# Shaping a minibinder against a Saprospirales response regulator

The surface covered by the binder, on a response regulator transcription factor from Saprospirales, spanned several helices and the loops between them. It offered nonpolar patches, charged side chains and exposed backbone groups.

Target sequence: MNMDTVRVIIADDHQLFIEGIKTILGRANTFNFEIIGEAHSGKDLLELLKESQPDLLLLDLNMPDGDGLNMLSIIKKKYKDILILAVTMYDEVKLVRTAFSEDVDGYILKSTGKLELLEAISEILDGGRFFGEGVKIHILPEDEREAKPSKFDDKFVKKYNLTKREVEILRLITLAMSNKEIAKKLFISDQTVSVHRKNIMRKLQVSNTAALIKMAYDNSLV

The binder was a 63-residue protein with three helices.

Starting sequence: MSEQFRRLINLLIEVMAEIRGDRPRVARRVRRIYRELKEERGDRLTPEAFVAAVIPFLLPRRQ

Predicted starting complex, target first:
């Protein structure tokens, strides 16, 4: 990662903010940042992206000429490899929720300091997702997520020859239910739960609960 | 905080630290998500909703 060049576009209608970002990135010692373009509106950004696609886009969601959220959706659909760090003046719950649902890679306030900015960029370049300290974590509609049960991919279930009961128990394990709690919920003995857990671990070829959960998330979760 | 949520927080931290490293950072993020959701939802917060909120932050999306 050191010595890697990261090509950056900054989209914001405030030139002083853009210059501040360029100064911060120019002094960074984590990556070699190359500013390949600046856009002062959503329209200008879309035109710029036709000619030059960055590795990283710093995007102000409040720019004039366009709904920042519509532009985010367009860019994510058309330029899937561009990492987007959304920047905003205020923590607006609706804006944060929608940006998260559009699969933005990071979201920070413009008021954040240089250390958090560089941390956010490093995290999203590593494939993570970053929400700044001042950004509230009410990103997805809770009612919609609470109403949906966990599902395992039919291919995953078939590949590992999991029984219907084993799938049911695996789901409860991913919610950190104890064997006793699972036994109560399913009206079976603690010993029966232990046997099923051992069988699941054997079928998935894992030796501990953390590995089991990672396997389940990697292969079967929404 | 209930026993199940305590175990779930610890489990998610363990899994995500194995994937991403930097256990203190992972722990701060998982606990922050719990705290904010609990403040907003109170007793209506479910384990399913909490897991769903944590996964996008901690699992790699680029492979």
């Amino acid at each position: 990662m050191n010595m890697d060049t990261v090509r950056v576009i900054i989209a914001d209608d405030h030139q002083l903010f853009i210059e501040g970002i360029k100064t911060i990135l120019g002094r960074a010692n984590t990556f070699n940042f190359e500013i390949i373009g600046e856009a002062h509106s959503g329209k200008d950004l879309l035109e710029l992206l036709k000619e030059s696609q960055p590795d990283l886009l710093l995007l102000d969601l409040n720019m004039p000429d366009g709904d920042g959220l519509n532009m985010l959706s367009i860019i994510k659909k058309k330029y899937k490899d561009i990492l987007i760090l959304a920047v905003t003046m205020y923590d607006e719950v609706k804006l944060v929720r929608t940006a998260f649902s559009e699969d933005v890679d990071g979201y920070i306030l413009k008021s954040t300091g240089k250390l958090e900015l560089l941390e956010a960029i490093s995290e999203i370049l590593d494939g993570g997702r970053f929400f700044g300290e001042g950004v509230k974590i009410h990103i997805l509609p809770e009612d919609e997520r609470e109403a949906k049960p966990s599902k395992f991919d039919d291919k995953f279930v078939k590949k590992y020859n999991l029984t219907k009961r084993e799938v049911e128990i695996l789901r409860l394990i991913t919610l950190a239910m104890s064997n006793k709690e699972i036994a109560k919920k399913l009206f079976i003995s603690d010993q029966t739960v232990s046997v099923h857990r051992k069988n699941i671990m054997r079928k998935l070829q894992v030796s501990n609960t953390a590995a089991l959960i990672k396997m389940a998330y990697d292969n079967s979760l929404v | 905080m209930s026993e199940q949520f305590r175990r779930l927080i610890n489990l998610l931290i363990e899994v995500m630290a194995e994937i991403r490293g930097d256990r203190p950072r992972v722990a701060r993020r998982v606990r922050r998500i719990y705290r904010e959701l609990k403040e907003e939802r109170g007793d209506r917060l479910t384990p399913e909703a909490f897991v769903a909120a944590v996964i996008p932050f901690l699992l790699p999306r680029r492979q």

Each design was made from the current lead, the best binder up to that point, and compared with it. All structures and effects described here were model predictions, and none was tested experimentally.

## 1. R20S/R41Y/R61Y

Three binder arginines were replaced. R20 had formed a salt bridge with target E123, and R41 had rested against target E142, near the like charge of R97. R61 had paired with target D103 and D105, close to the positive K76 and R129.

Together, these substitutions impaired predicted binding, and the variant could not be placed reliably on the target. Lost salt bridges were a plausible cause, but no single change could be blamed. The starting binder remained the current lead.

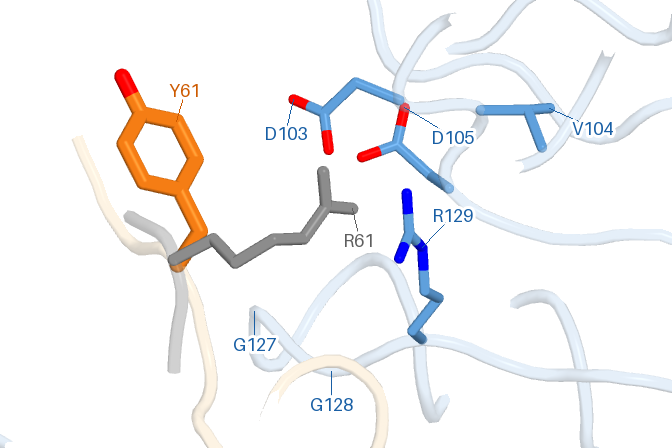
R61Y is overlaid on the earlier pose near target D103, D105 and R129, with the old side chain gray, the new one orange and target residues blue. These views use one predicted model apiece and draw its polar contacts as dashes; the text follows the consensus of the predictions, so the two can differ.

## 2. E40Q

In binder helix 2, E40 had formed a salt bridge with target R97 and touched H138. In a word, the prediction for E40Q was neutral.

The glutamine made a hydrogen bond to the backbone of target I137, which may have offset the lost charge pair. The substitution was not kept.

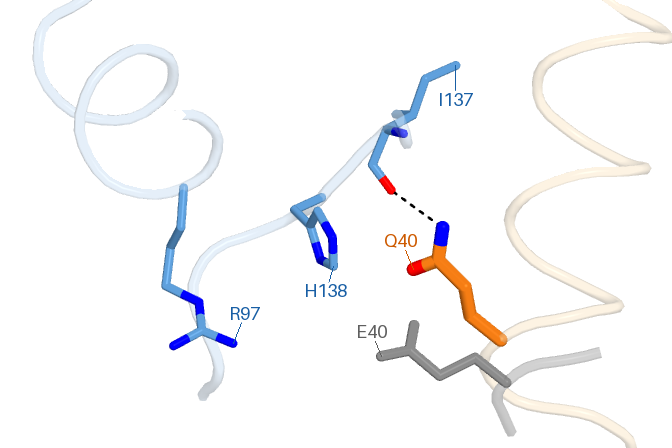
E40Q is shown with target R97, I137 and H138.

## 3. V15I/E40N/R41Y

V15, in binder helix 1, had nestled against target A210, I213 and K214. In helix 2, E40 had engaged target R97 and H138, while R41 had touched target E142.

The computed call was that binding went down. No dependable bound structure emerged, so contacts could not show whether the bulkier isoleucine or the helix 2 changes were responsible. The design was set aside.

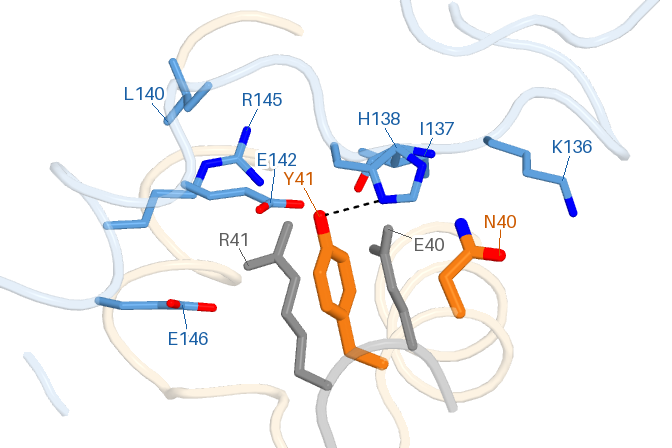
E40N and R41Y are shown near target I137, H138 and E142.

## 4. R44P

R44, in the loop between binder helices 2 and 3, had only grazed target E142 and D143. Against the current lead, R44P was predicted to bind far more weakly, and it was discarded.

The variant had no reliable placement. Such slight contacts hardly explained the loss, but proline restricts backbone geometry and may have distorted the turn between the helices.

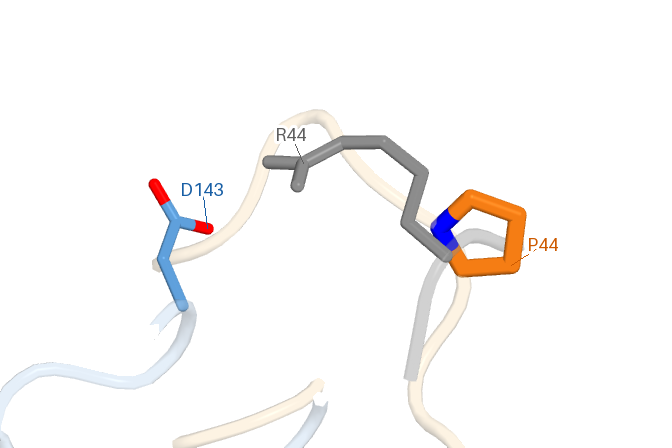
R44P is overlaid on the earlier pose beside target D143.

## 5. E40N

This design changed only binder E40, the partner of target R97 and H138. Predicted affinity turned out essentially unchanged, and E40 stayed.

Asparagine still touched target H138 but gave up the salt bridge. With both amides tolerated here, that bridge appeared dispensable. The loss in design 3 therefore probably involved V15I, R41Y or the combination.

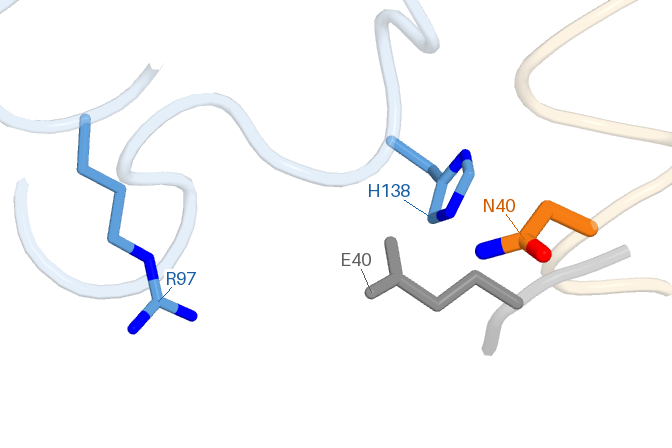
E40N is shown with target R97 and H138.

## 6. P56Y

P56, in binder helix 3, had leaned on target F100. Introducing P56Y improved predicted binding, and this design became the current lead.

Tyrosine lay against target F100 and R129 and made hydrogen bonds to both, including one from its own backbone to R129. The gain plausibly came from the broad aromatic surface, from the backbone NH that proline lacks, or from both. Binder I33 and E36 also gained contact with target F131.

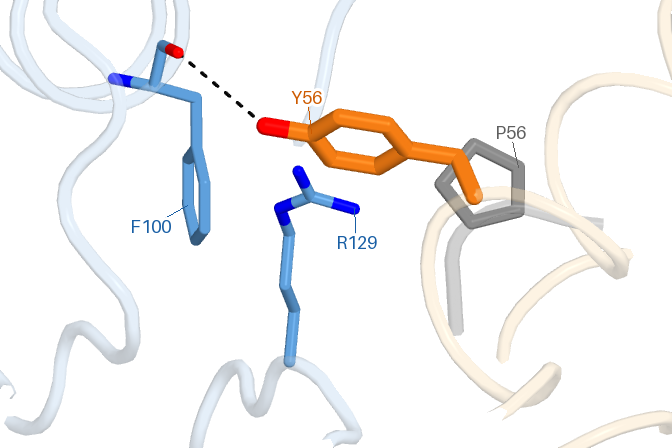
P56Y is shown with target F100 and R129.

## 7. R31E

R31, in binder helix 2, had made no lasting contact with the target. The modelled effect of R31E was best summed up as neutral.

Glutamate found no steady partner either, which probably explained why a full charge reversal mattered so little. It was not carried forward.

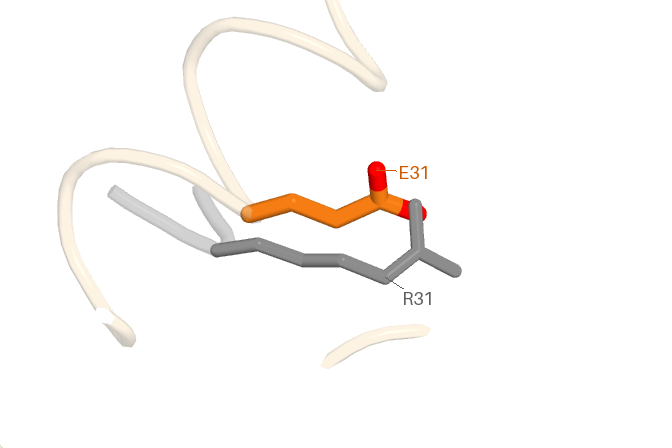
R31E is shown with no target residue near enough to draw.

## 8. L12Y/E36R/Y56F

Each binder helix received a substitution. L12 had touched target Y217, E36 had lain against target F131 and I137, and Y56 had engaged target F100 and R129. The call was that predicted binding went up, and all three substitutions entered the current lead.

Binder Y12 contacted target I213 and hydrogen-bonded to Y217 and the T174 backbone. Binder R36 kept the earlier packing and bonded to the backbone of target E133 and V135, a role suited to arginine's long, hydrogen-donating side chain. Binder F56 retained the packing and its backbone bond to target R129, suggesting that the tyrosine hydroxyl was not essential. The gain could not be assigned to any one change.

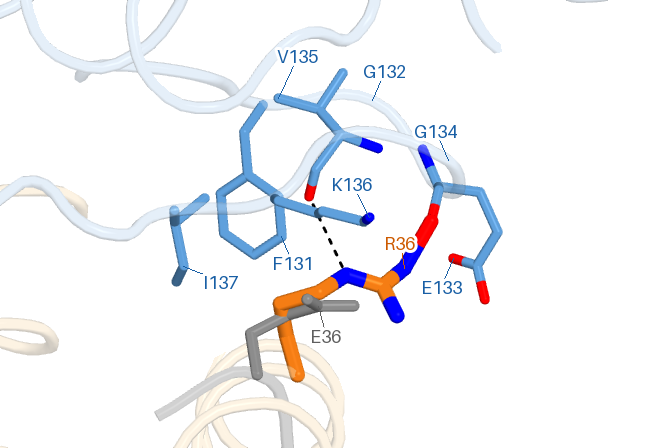
E36R is shown with target F131, E133, V135 and I137.

## 9. E48L

E48, in binder helix 3, had rested on target L175. Compared with the current lead, E48L gave weaker modelled binding and was dropped.

Leucine only brushed target A147 and L175, and the salt bridge from binder R35 to target E133 disappeared. The branched side chain apparently fitted less well than glutamate, despite the nonpolar neighbors.

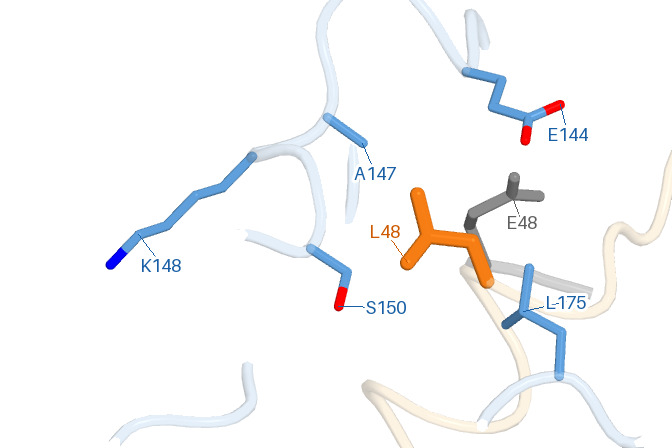
E48L is shown near target E144, A147 and L175.

## 10. Q63R

Q63, at the binder's C terminus, had no stable partner on the target. Expected affinity after Q63R turned out about the same.

Arginine skimmed target I124 and G127, while contacts elsewhere were both gained and lost. The chain end probably contributed little, and Q63 was retained.

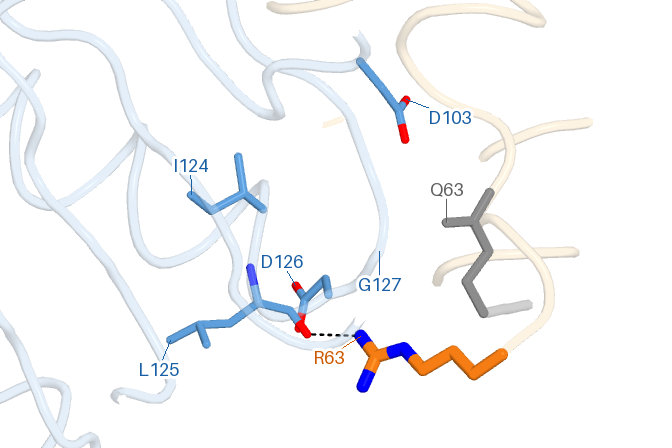
Q63R is shown near target I124, D126 and G127.

## 11. L11E/E40Q/R41Y

L11, in binder helix 1, had sat among target A176, T209, A210 and I213. Binder E40 by now lay along target K136, I137 and H138, and binder R41 touched target E142. In this binder, the three substitutions severely impaired predicted binding and were rejected.

E11 barely reached target A210, and helix 1 lost hydrogen bonds to the backbone of target L175 and A176. Binder Q40 and Y41 both bonded to the backbone of target I137. A charge in a largely nonpolar site was the likeliest problem, although R41Y, shared with two earlier losing designs, could not be cleared.

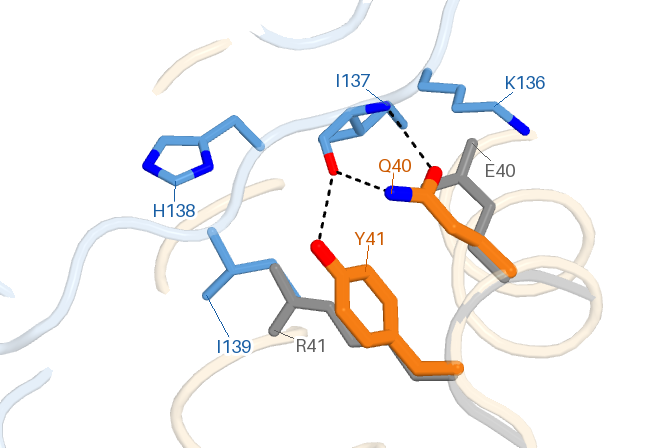
E40Q and R41Y are shown near target K136, I137, H138 and I139, with the old binder overlaid on the new pose.

## 12. R29S

R29, in binder helix 2, had lain across target E123 and F130. One word covered the prediction for R29S: neutral.

Serine made no steady contact, and binder R32 lost salt bridges to target E116 and E133, while binder R36 gained a bond to the target G132 backbone. The lost interactions seemed either minor or compensated. The current lead stood.

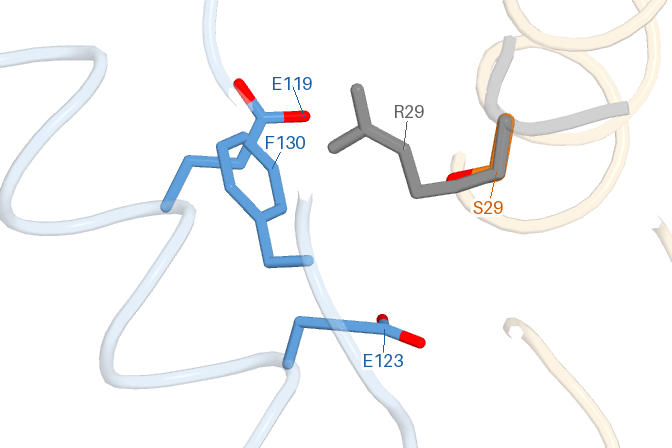
R29S is shown with target E119, E123 and F130.

## 13. P47I

P47, early in binder helix 3, had made only glancing contact with target L175. For P47I, the call was that computed binding fell, so proline stayed.

Isoleucine packed more fully against target L175, but binder Q4 lost its hydrogen bond to that residue's backbone, and binder L11 lost contact with target A210. The local gain may have come at the cost of unseating helix 1.

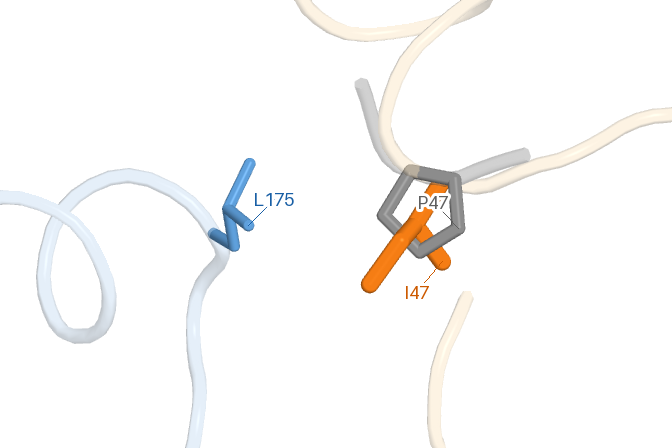
P47I is shown beside target L175.

## 14. L11S

This design changed only binder L11, which had occupied the site formed by target A176, T209, A210 and I213. Relative to the current lead, predicted binding was far weaker, and L11S was discarded.

Serine scarcely touched target A176, and binder Y12 no longer packed against target Y217. Taken with design 11, this suggested that the site needed nonpolar bulk, which neither serine nor glutamate supplied.

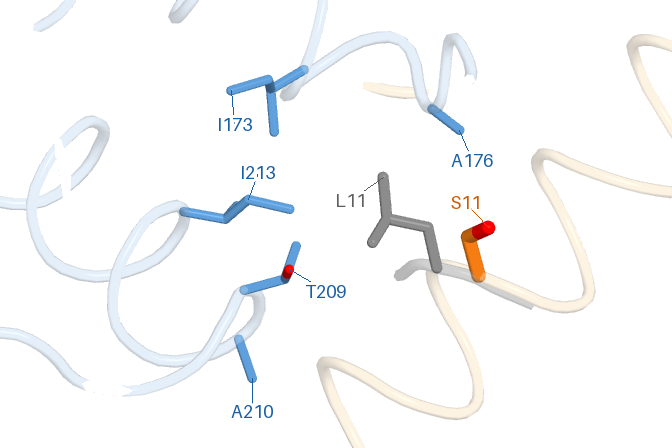
L11S is shown with target A176, T209, A210 and I213.

## 15. E18L

E18, in binder helix 1, had touched target K214 without forming a salt bridge. Predicted affinity after E18L turned out higher, making this the current lead.

Leucine kept that contact and also reached target A210. It probably extended the nonpolar face formed by binder L11 and V15, since both alanine and the hydrocarbon stem of lysine make good partners for leucine.

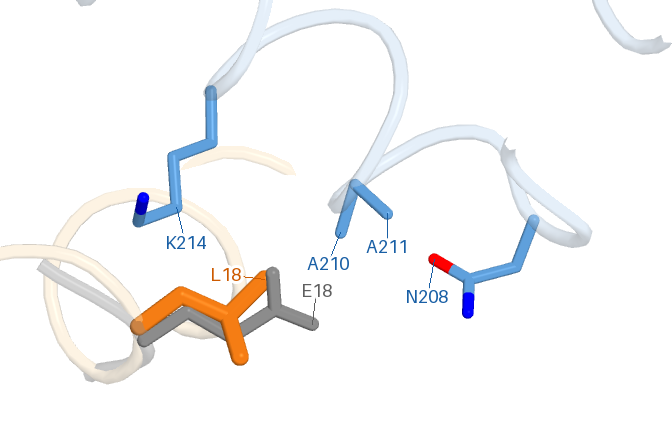
E18L is shown near target A210, A211 and K214.

## 16. A52E

A52, in binder helix 3, had lightly touched target A147. Introducing A52E had no appreciable effect on modelled binding.

The longer glutamate reached target L140, while binder R28 lost its salt bridge to target E119. These changes may have balanced out, and the substitution was not adopted.

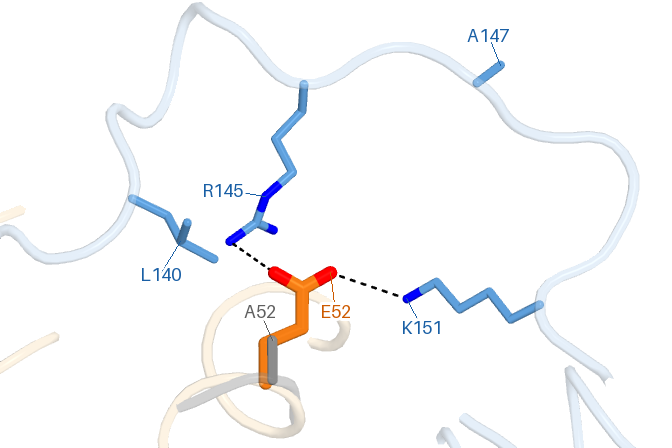
A52E is shown near target L140, R145 and A147.

## 17. R35K

R35, in binder helix 2, had formed a salt bridge with target E133. The predicted verdict on R35K, in a word, was neutral.

Lysine kept the charge but held no steady contact, and binder E40 lost a hydrogen bond to target H138. Neither interaction appeared critical, perhaps because water competes well for surface polar groups. R35 remained.

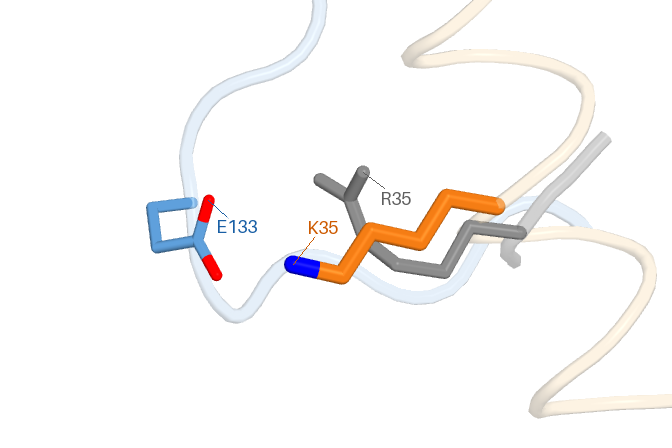
R35K is shown beside target E133.

## What this target wants from a binder

The best binder was design 15, which carried L12Y/E18L/E36R/P56F and was predicted to bind far better than the starting protein.

Final sequence: MSEQFRRLINLYIEVMALIRGDRPRVARRVRRIYRRLKEERGDRLTPEAFVAAVIFFLLPRRQ

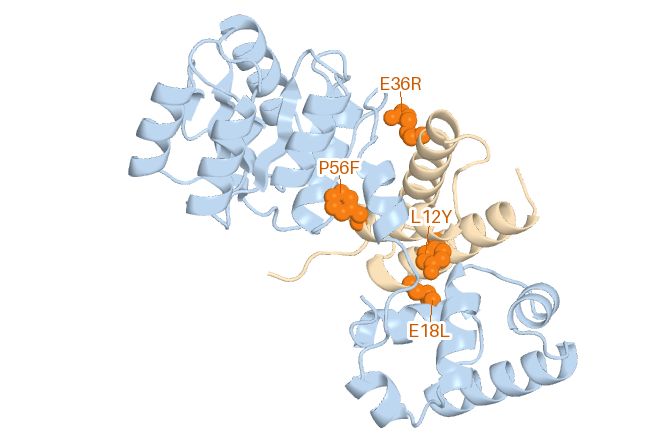
The final complex is shown with the target pale blue, the binder pale orange and the side chains that differ from the start as orange spheres.

Along binder helix 1, the predictions favored a nonpolar face against target A176, A210, I213 and K214, with the clearest support for leucine at positions 11 and 18. In helix 3, they favored an aromatic residue at position 56, beside F57, against target F100 and R129. Binder Y12 and R36 combined packing with hydrogen bonds to the target backbone, although they were tested only together with Y56F.

The predictions disfavored a polar residue at binder position 11, proline at 44, isoleucine at 47 and leucine at 48, as well as every combination containing R41Y. Individual salt bridges from binder positions 35 and 40 seemed expendable. Added nonpolar surface was favored where it extended an existing patch, but not where it fitted loosely or cost helix 1 its contacts.